The target is an NmrA-like domain-containing protein from Rhizoctonia solani, or possibly one domain of it. Its site combines helices and loops, with aromatic and aliphatic side chains among charged ones. The binder is a helical miniprotein of 77 residues. All structures and binding outcomes here are computer predictions, not measurements.

Target sequence: MSTVPHRIFPSFYFENIWSFFPLKRNSDGSLVLDWFFPSDVRIPSFSVEDIGAWFIIVLKNPSTWIGKQMKLCSEILTPRDYATKLSIGLGAEVVLKEVTLSEFEALRPHVPIDVWLNIKAFWDNPSLMDEGVSPSRQLFPGVQSLEGFSKKYKEKLLASAVSA

Starting binder, the first incumbent: MKRLEELVKKFGDKLAYVYHNIEKLTEEDYEILKRLTEEIRKVYEESDEKELYKNIIEYFFETAENHLPMLDYRLRN

Modelled complex:
């Protein structure tokens, strides 16, 4: 087994949906998830509201983490999952604009490079965070799901949508 | 390491506030997060229990180092 430097890729925050990656609204009023990410990339996700509580919990049990990589996320979601769960939580259809891997790769010179590289790393390592989901939920049973988050912040999510 | 916990809690609460009020992001918000990161580093580096906390604190610094540049960039644009 080679000694490869580990990289810790931060989870995608649900709050990005009203900040850096807002929903779009079509002229007919329908909502669209129009991210440049490949539609089936598995994105480790959680709410930034929960990050402080998670760190406090792990800091109180530090010996548990000796020799281990921390992999904190509440869910692993594809953009397709995001569209489905947002539709449920918002009570309004969110349509996914499908993006192929080929389209994503062609977009590299046209999008923020740090975001592109992060998504590429998730695509190339689809199981990277799988082992972290169950321990993260066990450590903090109150951690938010995307569906719960979207119900809680429905008004803010809808208000942040931008014209397509 | 109660001091470390307090600082990390302040950082987490501030980061959450910033993301929930991203349209109102100020230079002061960014500087507070940056100062908290530096204080956490100092408390950690001066601790006699560094090996015990190493993996947790390395993850914290990676988290901060990924977010602080994005917030700085948002302030300029």
């Amino acid at each position: 087994m080679s000694t490869v430097p580990h990289r810790i890729f931060p989870s995608f925050y649900f709050e990005n949906i009203w900040s850096f990656f807002p929903l779009k609204r079509n002229s007919d009023g329908s909502l669209v998830l129009d991210w440049f990410f490949p539609s089936d990339v598995r994105i480790p996700s959680f709410s930034v509201e929960d990050i402080g509580a998670w760190f406090i919990i792990v800091l109180k049990n530090p010996s548990t983490w000796i020799g281990k990589q921390m992999k904190l996320c509440s869910e692993i979601l594809t953009p397709r999952d995001y569209a489905t769960k947002l539709s449920i939580g918002l009570g309004a259809e969110v349509v996914l604009k499908e993006v192929t891997l080929s389209e994503f790769e062609a977009l590299r010179p046209h999008v923020p490079i740090d975001v592109w590289l992060n998504i590429k790393a998730f695509w190339d390592n689809p199981s990277l965070m799988d082992e972290g989901v169950s321990p993260s939920r066990q450590l903090f049973p109150g951690v938010q799901s995307l569906e719960g988050f979207s119900k809680k912040y429905k008004e803010k999510l809808l208000a942040s949508a931008v014209s397509a | 390491m109660k001091r470390l916990e307090e600082l990390v809690k302040k950082f987490g609460d501030k980061l959450a506030y910033v993301y929930h009020n991203i349209e109102k992001l100020t230079e002061e918000d960014y500087e507070i997060l940056k100062r908290l990161t530096e204080e956490i580093r100092k408390v950690y580096e001066e601790s006699d229990e560094k090996e015990l906390y190493k993996n947790i604190i390395e993850y914290f610094f990676e988290t901060a180092e990924n977010h602080l540049p994005m917030l700085d960039y948002r302030l300029r644009n």

The first mutant is Glu5Pro, in the binder's first helix, where the glutamate rests against the target's Leu59. It ranks level with the incumbent. Proline keeps that contact and probably disturbs little so near the start of the helix.

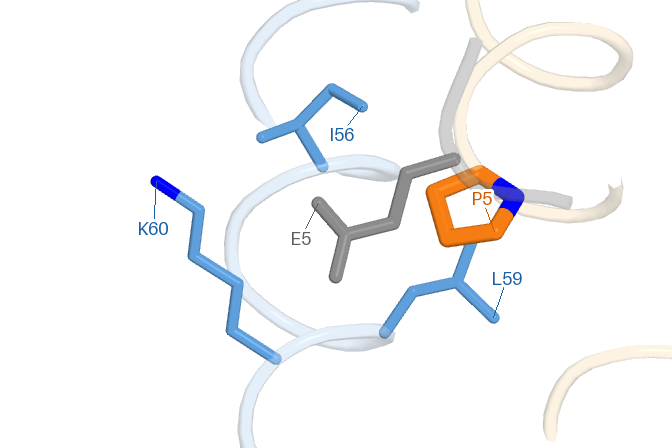
Glu5Pro beside Ile56, Leu59 and Lys60, with the old side chain gray, the new one orange and target residues blue. Here and below, any dashes link polar atoms that lie close in one sampled model; a bond that most other predictions lack is treated as absent in the text.

Glu51Val replaces a third-helix residue that only grazes the target's Ile66. The ranking holds steady. Valine grazes Ile66 too, so the added hydrophobicity seems to find little use.

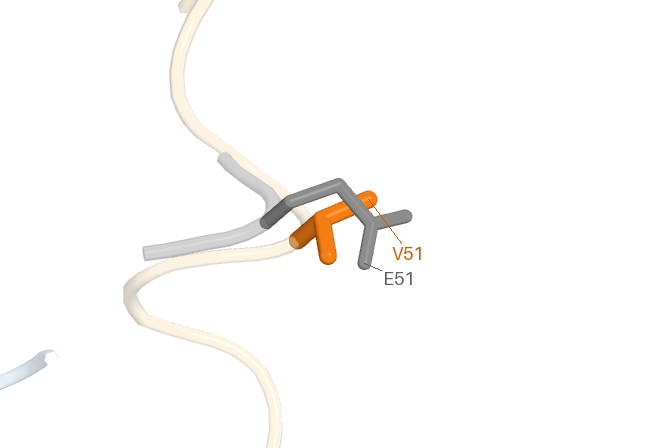
Glu51Val, with no target residue near enough to draw.

Asn55Ser shortens a third-helix side chain that hydrogen-bonds to the target backbone at Trp65 and Lys68. This mutant ranks about the same. Serine keeps both bonds and also touches Trp65, suggesting that either small polar group serves.

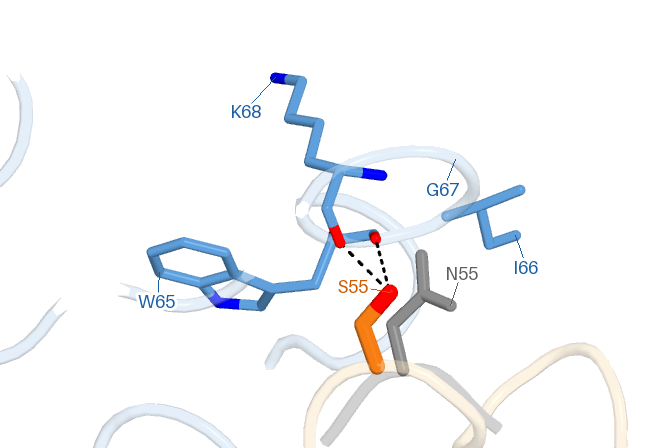
Asn55Ser beside target residues Trp65 to Lys68.

Glu5Trp/Arg74Val changes the binder's contacts with Leu59 and, late in the third helix, Phe20. The pair makes no clear difference. Both contacts survive, tryptophan also reaches the target's Lys60, and the binder's Lys9 meets Gly52. These peripheral additions apparently count for little.

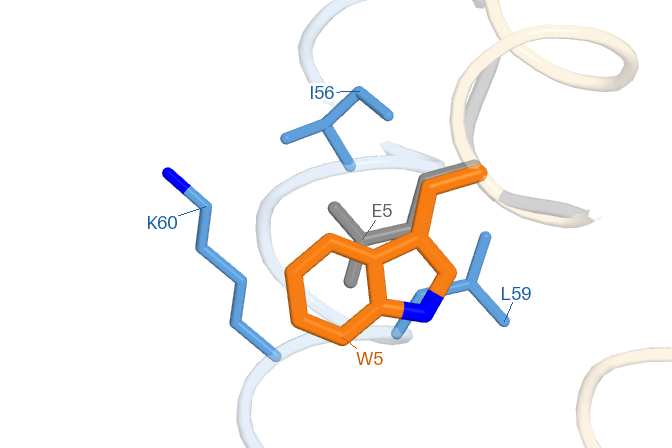
Glu5Trp beside the target's Ile56, Leu59 and Lys60.

Tyr19Val removes a first-helix ring that lies against the target's Tyr13, Glu15, Phe20 and Val48, while its backbone hydrogen-bonds to Trp18. The mutant ties with the incumbent. Valine retains Glu15, Val48 and the backbone bond. The binder's Ile22 and Arg74 lose their contacts, but its Tyr59 gains one with Lys71 and a hydrogen bond to the Leu72 backbone, perhaps compensating.

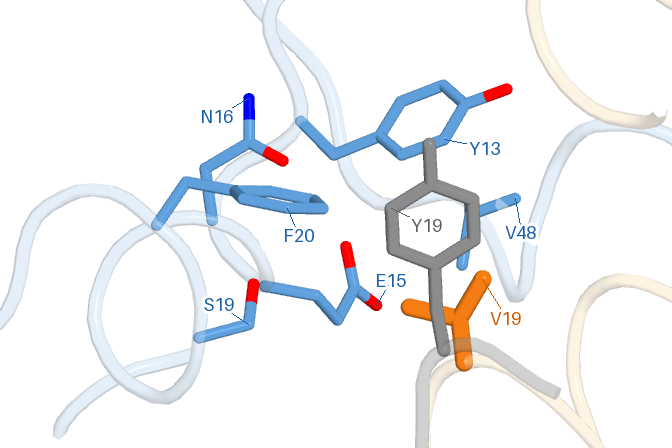
Tyr19Val among target residues including Tyr13, Glu15, Phe20 and Val48.

Leu4Ile/Phe60Arg alters a first-helix leucine that brushes the target's Leu59 and a third-helix ring that sits against its Phe55. It ranks lower. Neither new residue holds a steady contact, and the binder's Val8, Leu52 and Tyr53 each lose a partner. Putting a charge on a hydrophobic patch is the likelier cause, though neither edit is tested alone.

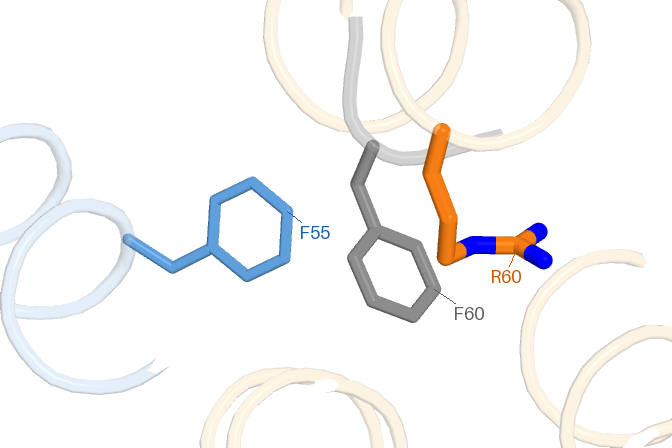
Phe60Arg beside the target's Phe55.

Tyr19Phe/Glu23Gln takes the hydroxyl from the ring near the target's Tyr13 and neutralizes a loop residue that skims Lys156. The ranking is essentially unchanged. Phenylalanine keeps every tyrosine contact except Phe20, while glutamine brushes Trp18. The hydroxyl appears dispensable.

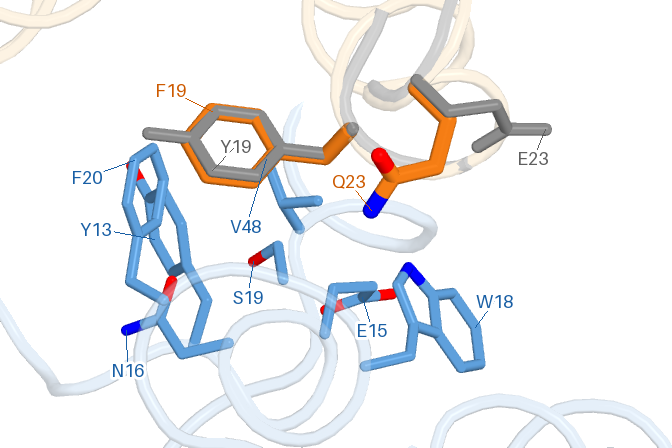
Tyr19Phe/Glu23Gln near target residues including Tyr13, Glu15, Trp18 and Val48.

In Glu51Tyr/Arg74Ser, the outgoing residues touch the target's Ile66 lightly and Phe20 more fully. This mutant also comes out even. Tyrosine settles onto Ile66, while serine hardly reaches Phe20. The effects may cancel, or both positions may matter little.

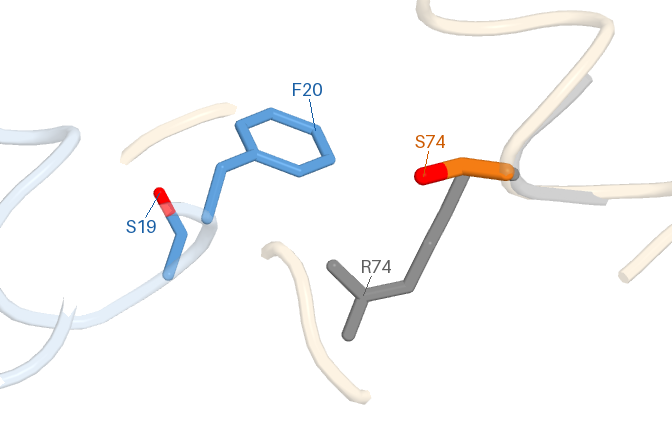
Arg74Ser beside the target's Ser19 and Phe20.

Next comes His20Lys/Glu65Asp. The histidine, in the first helix, hydrogen-bonds to the target's Glu15, touches Trp18, Glu49 and Tyr153, and bonds through its backbone to Lys156. The third-helix glutamate has no steady partner. The mutant ranks higher and becomes the incumbent, carrying both edits forward. Lysine keeps only Tyr153 and the backbone bond, and aspartate has no steady contact. Elsewhere, the binder's Ala16 meets Glu49, Thr63 meets Ile51, and Tyr59 hydrogen-bonds to the Leu72 backbone. The binder may seat better, with lysine suiting the nearby acidic residues, but the credit cannot be divided between the edits.

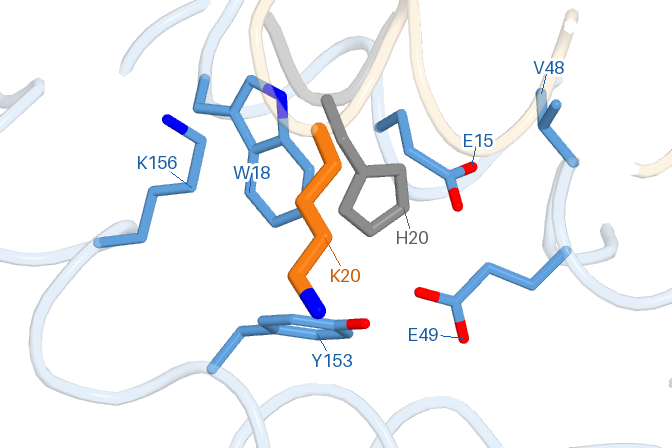
His20Lys among target residues including Glu15, Glu49, Tyr153 and Lys156.

Glu62His changes a third-helix residue that now barely reaches the target's Ile8. It ranks alongside the incumbent. Histidine brushes Phe9 instead, apparently trading one marginal contact for another.

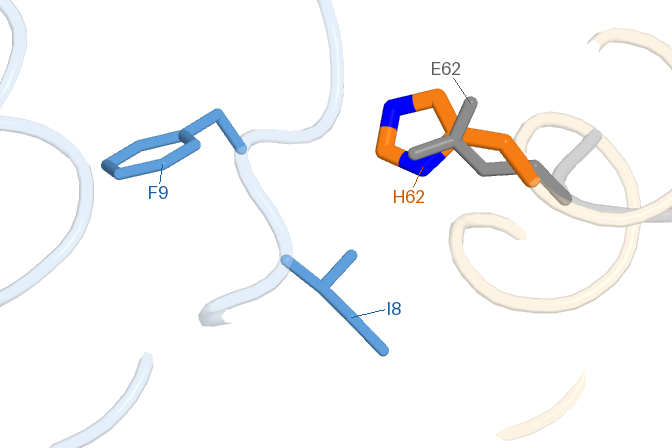
Glu62His beside the target's Ile8 and Phe9.

Val8Gly/Pro69Ile removes a first-helix side chain lying on the target's Phe55 and Leu59, and replaces a third-helix proline with no steady partner. This one ranks lower. Glycine only skims Gly52 and Phe55, and isoleucine finds no lasting contact. The binder's Tyr59 loses Phe55 and Thr63 loses Ile51, although its Ile57 gains Phe55 and Lys20 forms a salt bridge with Glu49. Glycine plausibly leaves a gap and loosens the helix, but isoleucine may share the blame.

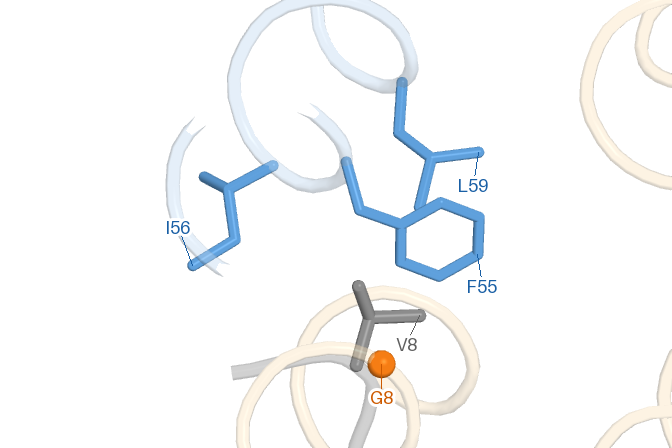
Val8Gly beside the target's Phe55, Ile56 and Leu59.

Phe60Tyr adds a hydroxyl to the ring against the target's Phe55. The mutant falls below the incumbent. Tyrosine still meets Phe55, but the binder's Thr63 loses Ile51. Together with the arginine result, this suggests that position 60 tolerates polar groups poorly.

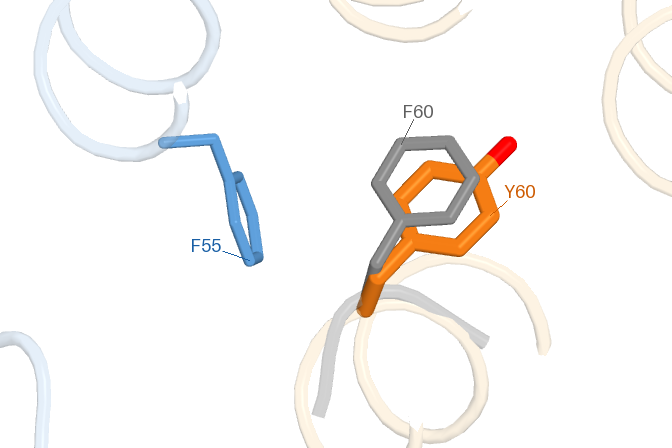
Phe60Tyr beside the target's Phe55.

Asp65Leu makes a residue with no steady target contact hydrophobic. It ranks lower. Leucine just grazes the target's Arg7, and the binder's Thr63 again loses Ile51. An acid may suit the neighborhood of Arg7 better, though no stable salt bridge supports that idea.

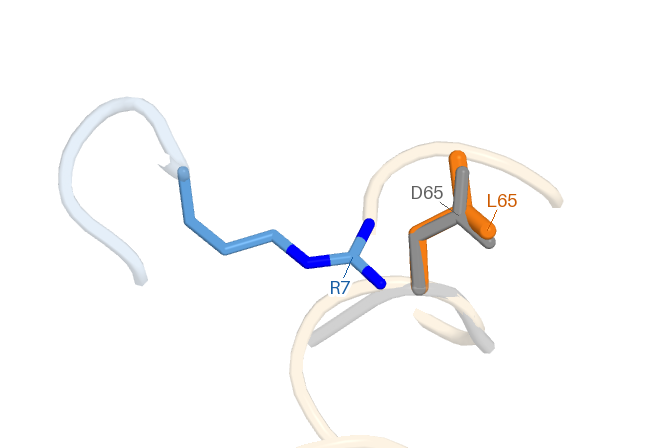
Asp65Leu near the target's Arg7.

Pro69Ser replaces, on its own, the third-helix proline that lacks a steady partner. The mutant ranks higher and takes over as the incumbent. Serine has no steady contact either, but the binder's Thr63 gains Leu72 while its Val8 loses Phe55. Restoring a backbone amide hydrogen may let the helix sit better. Isoleucine would do that too, but any benefit could have been masked by Val8Gly.

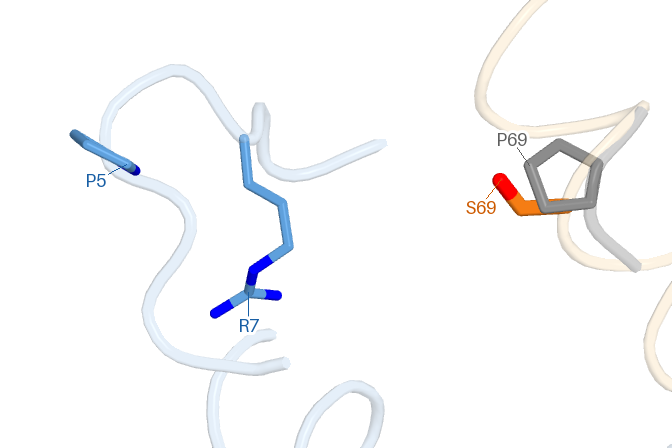
Pro69Ser near the target's Pro5 and Arg7.

Leu52Met changes a third-helix residue resting on the target's Pro62 and Ser63. The ranking stays put. Methionine keeps only Pro62, which seems enough for another hydrophobic side chain of similar size.

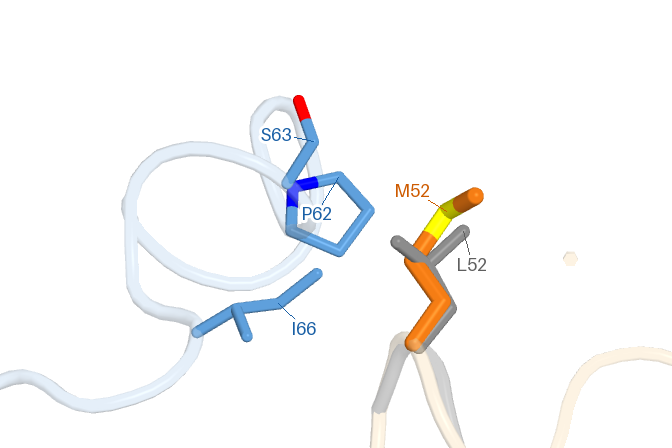
Leu52Met beside the target's Pro62, Ser63 and Ile66.

Ile22Met/Asn66Tyr alters a loop residue on the target's Ser19 and a third-helix residue on its Pro10. It ranks no differently. Both contacts persist, methionine adds Phe20 and tyrosine adds Tyr13. Extra contact at the edge again seems to bring little.

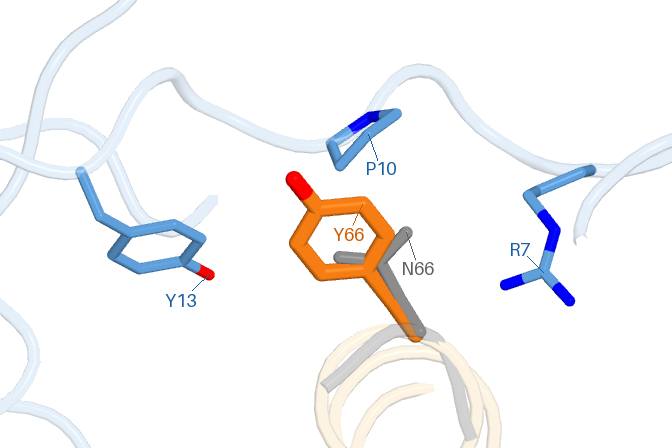
Asn66Tyr beside the target's Arg7, Pro10 and Tyr13.

The best design overall carries His20Lys/Glu65Asp/Pro69Ser. It ranks far higher than the start, and its interface is predicted with confidence.

Final binder: MKRLEELVKKFGDKLAYVYKNIEKLTEEDYEILKRLTEEIRKVYEESDEKELYKNIIEYFFETADNHLSMLDYRLRN

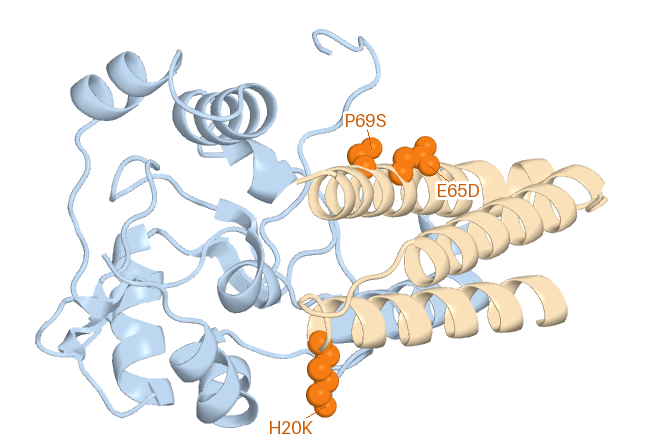
The final complex, with the target pale blue, the binder pale orange and the changed side chains as orange spheres.

The predictions favor a binder that covers the target's hydrophobic patch around Ile51, Phe55, Leu59, Met70 and Leu72. The binder's Val8, Ile56, Tyr59, Phe60 and Thr63 do this, with hydrophobic side chains at 8 and 56, an aromatic at 59 and a nonpolar ring at 60. Positions 56, 59 and 63 are never edited, so their role is inferred from contacts. Still, the contact between Thr63 and the target's Ile51 appears with the first improvement and vanishes in three lower-ranking mutants.

Around this core, the models favor lysine at binder position 20 paired with aspartate at 65, and serine over proline at 69. Asparagine or serine at 55 can bond to the target backbone. Position 19 keeps its backbone bond to Trp18 with a ring or with valine, and 52 accepts leucine or methionine. The edits tried at 5, 22, 23, 51, 62, 66 and 74 bring no predicted gain. The results argue against polar groups at 60, leucine at 65 and, less certainly, glycine at 8.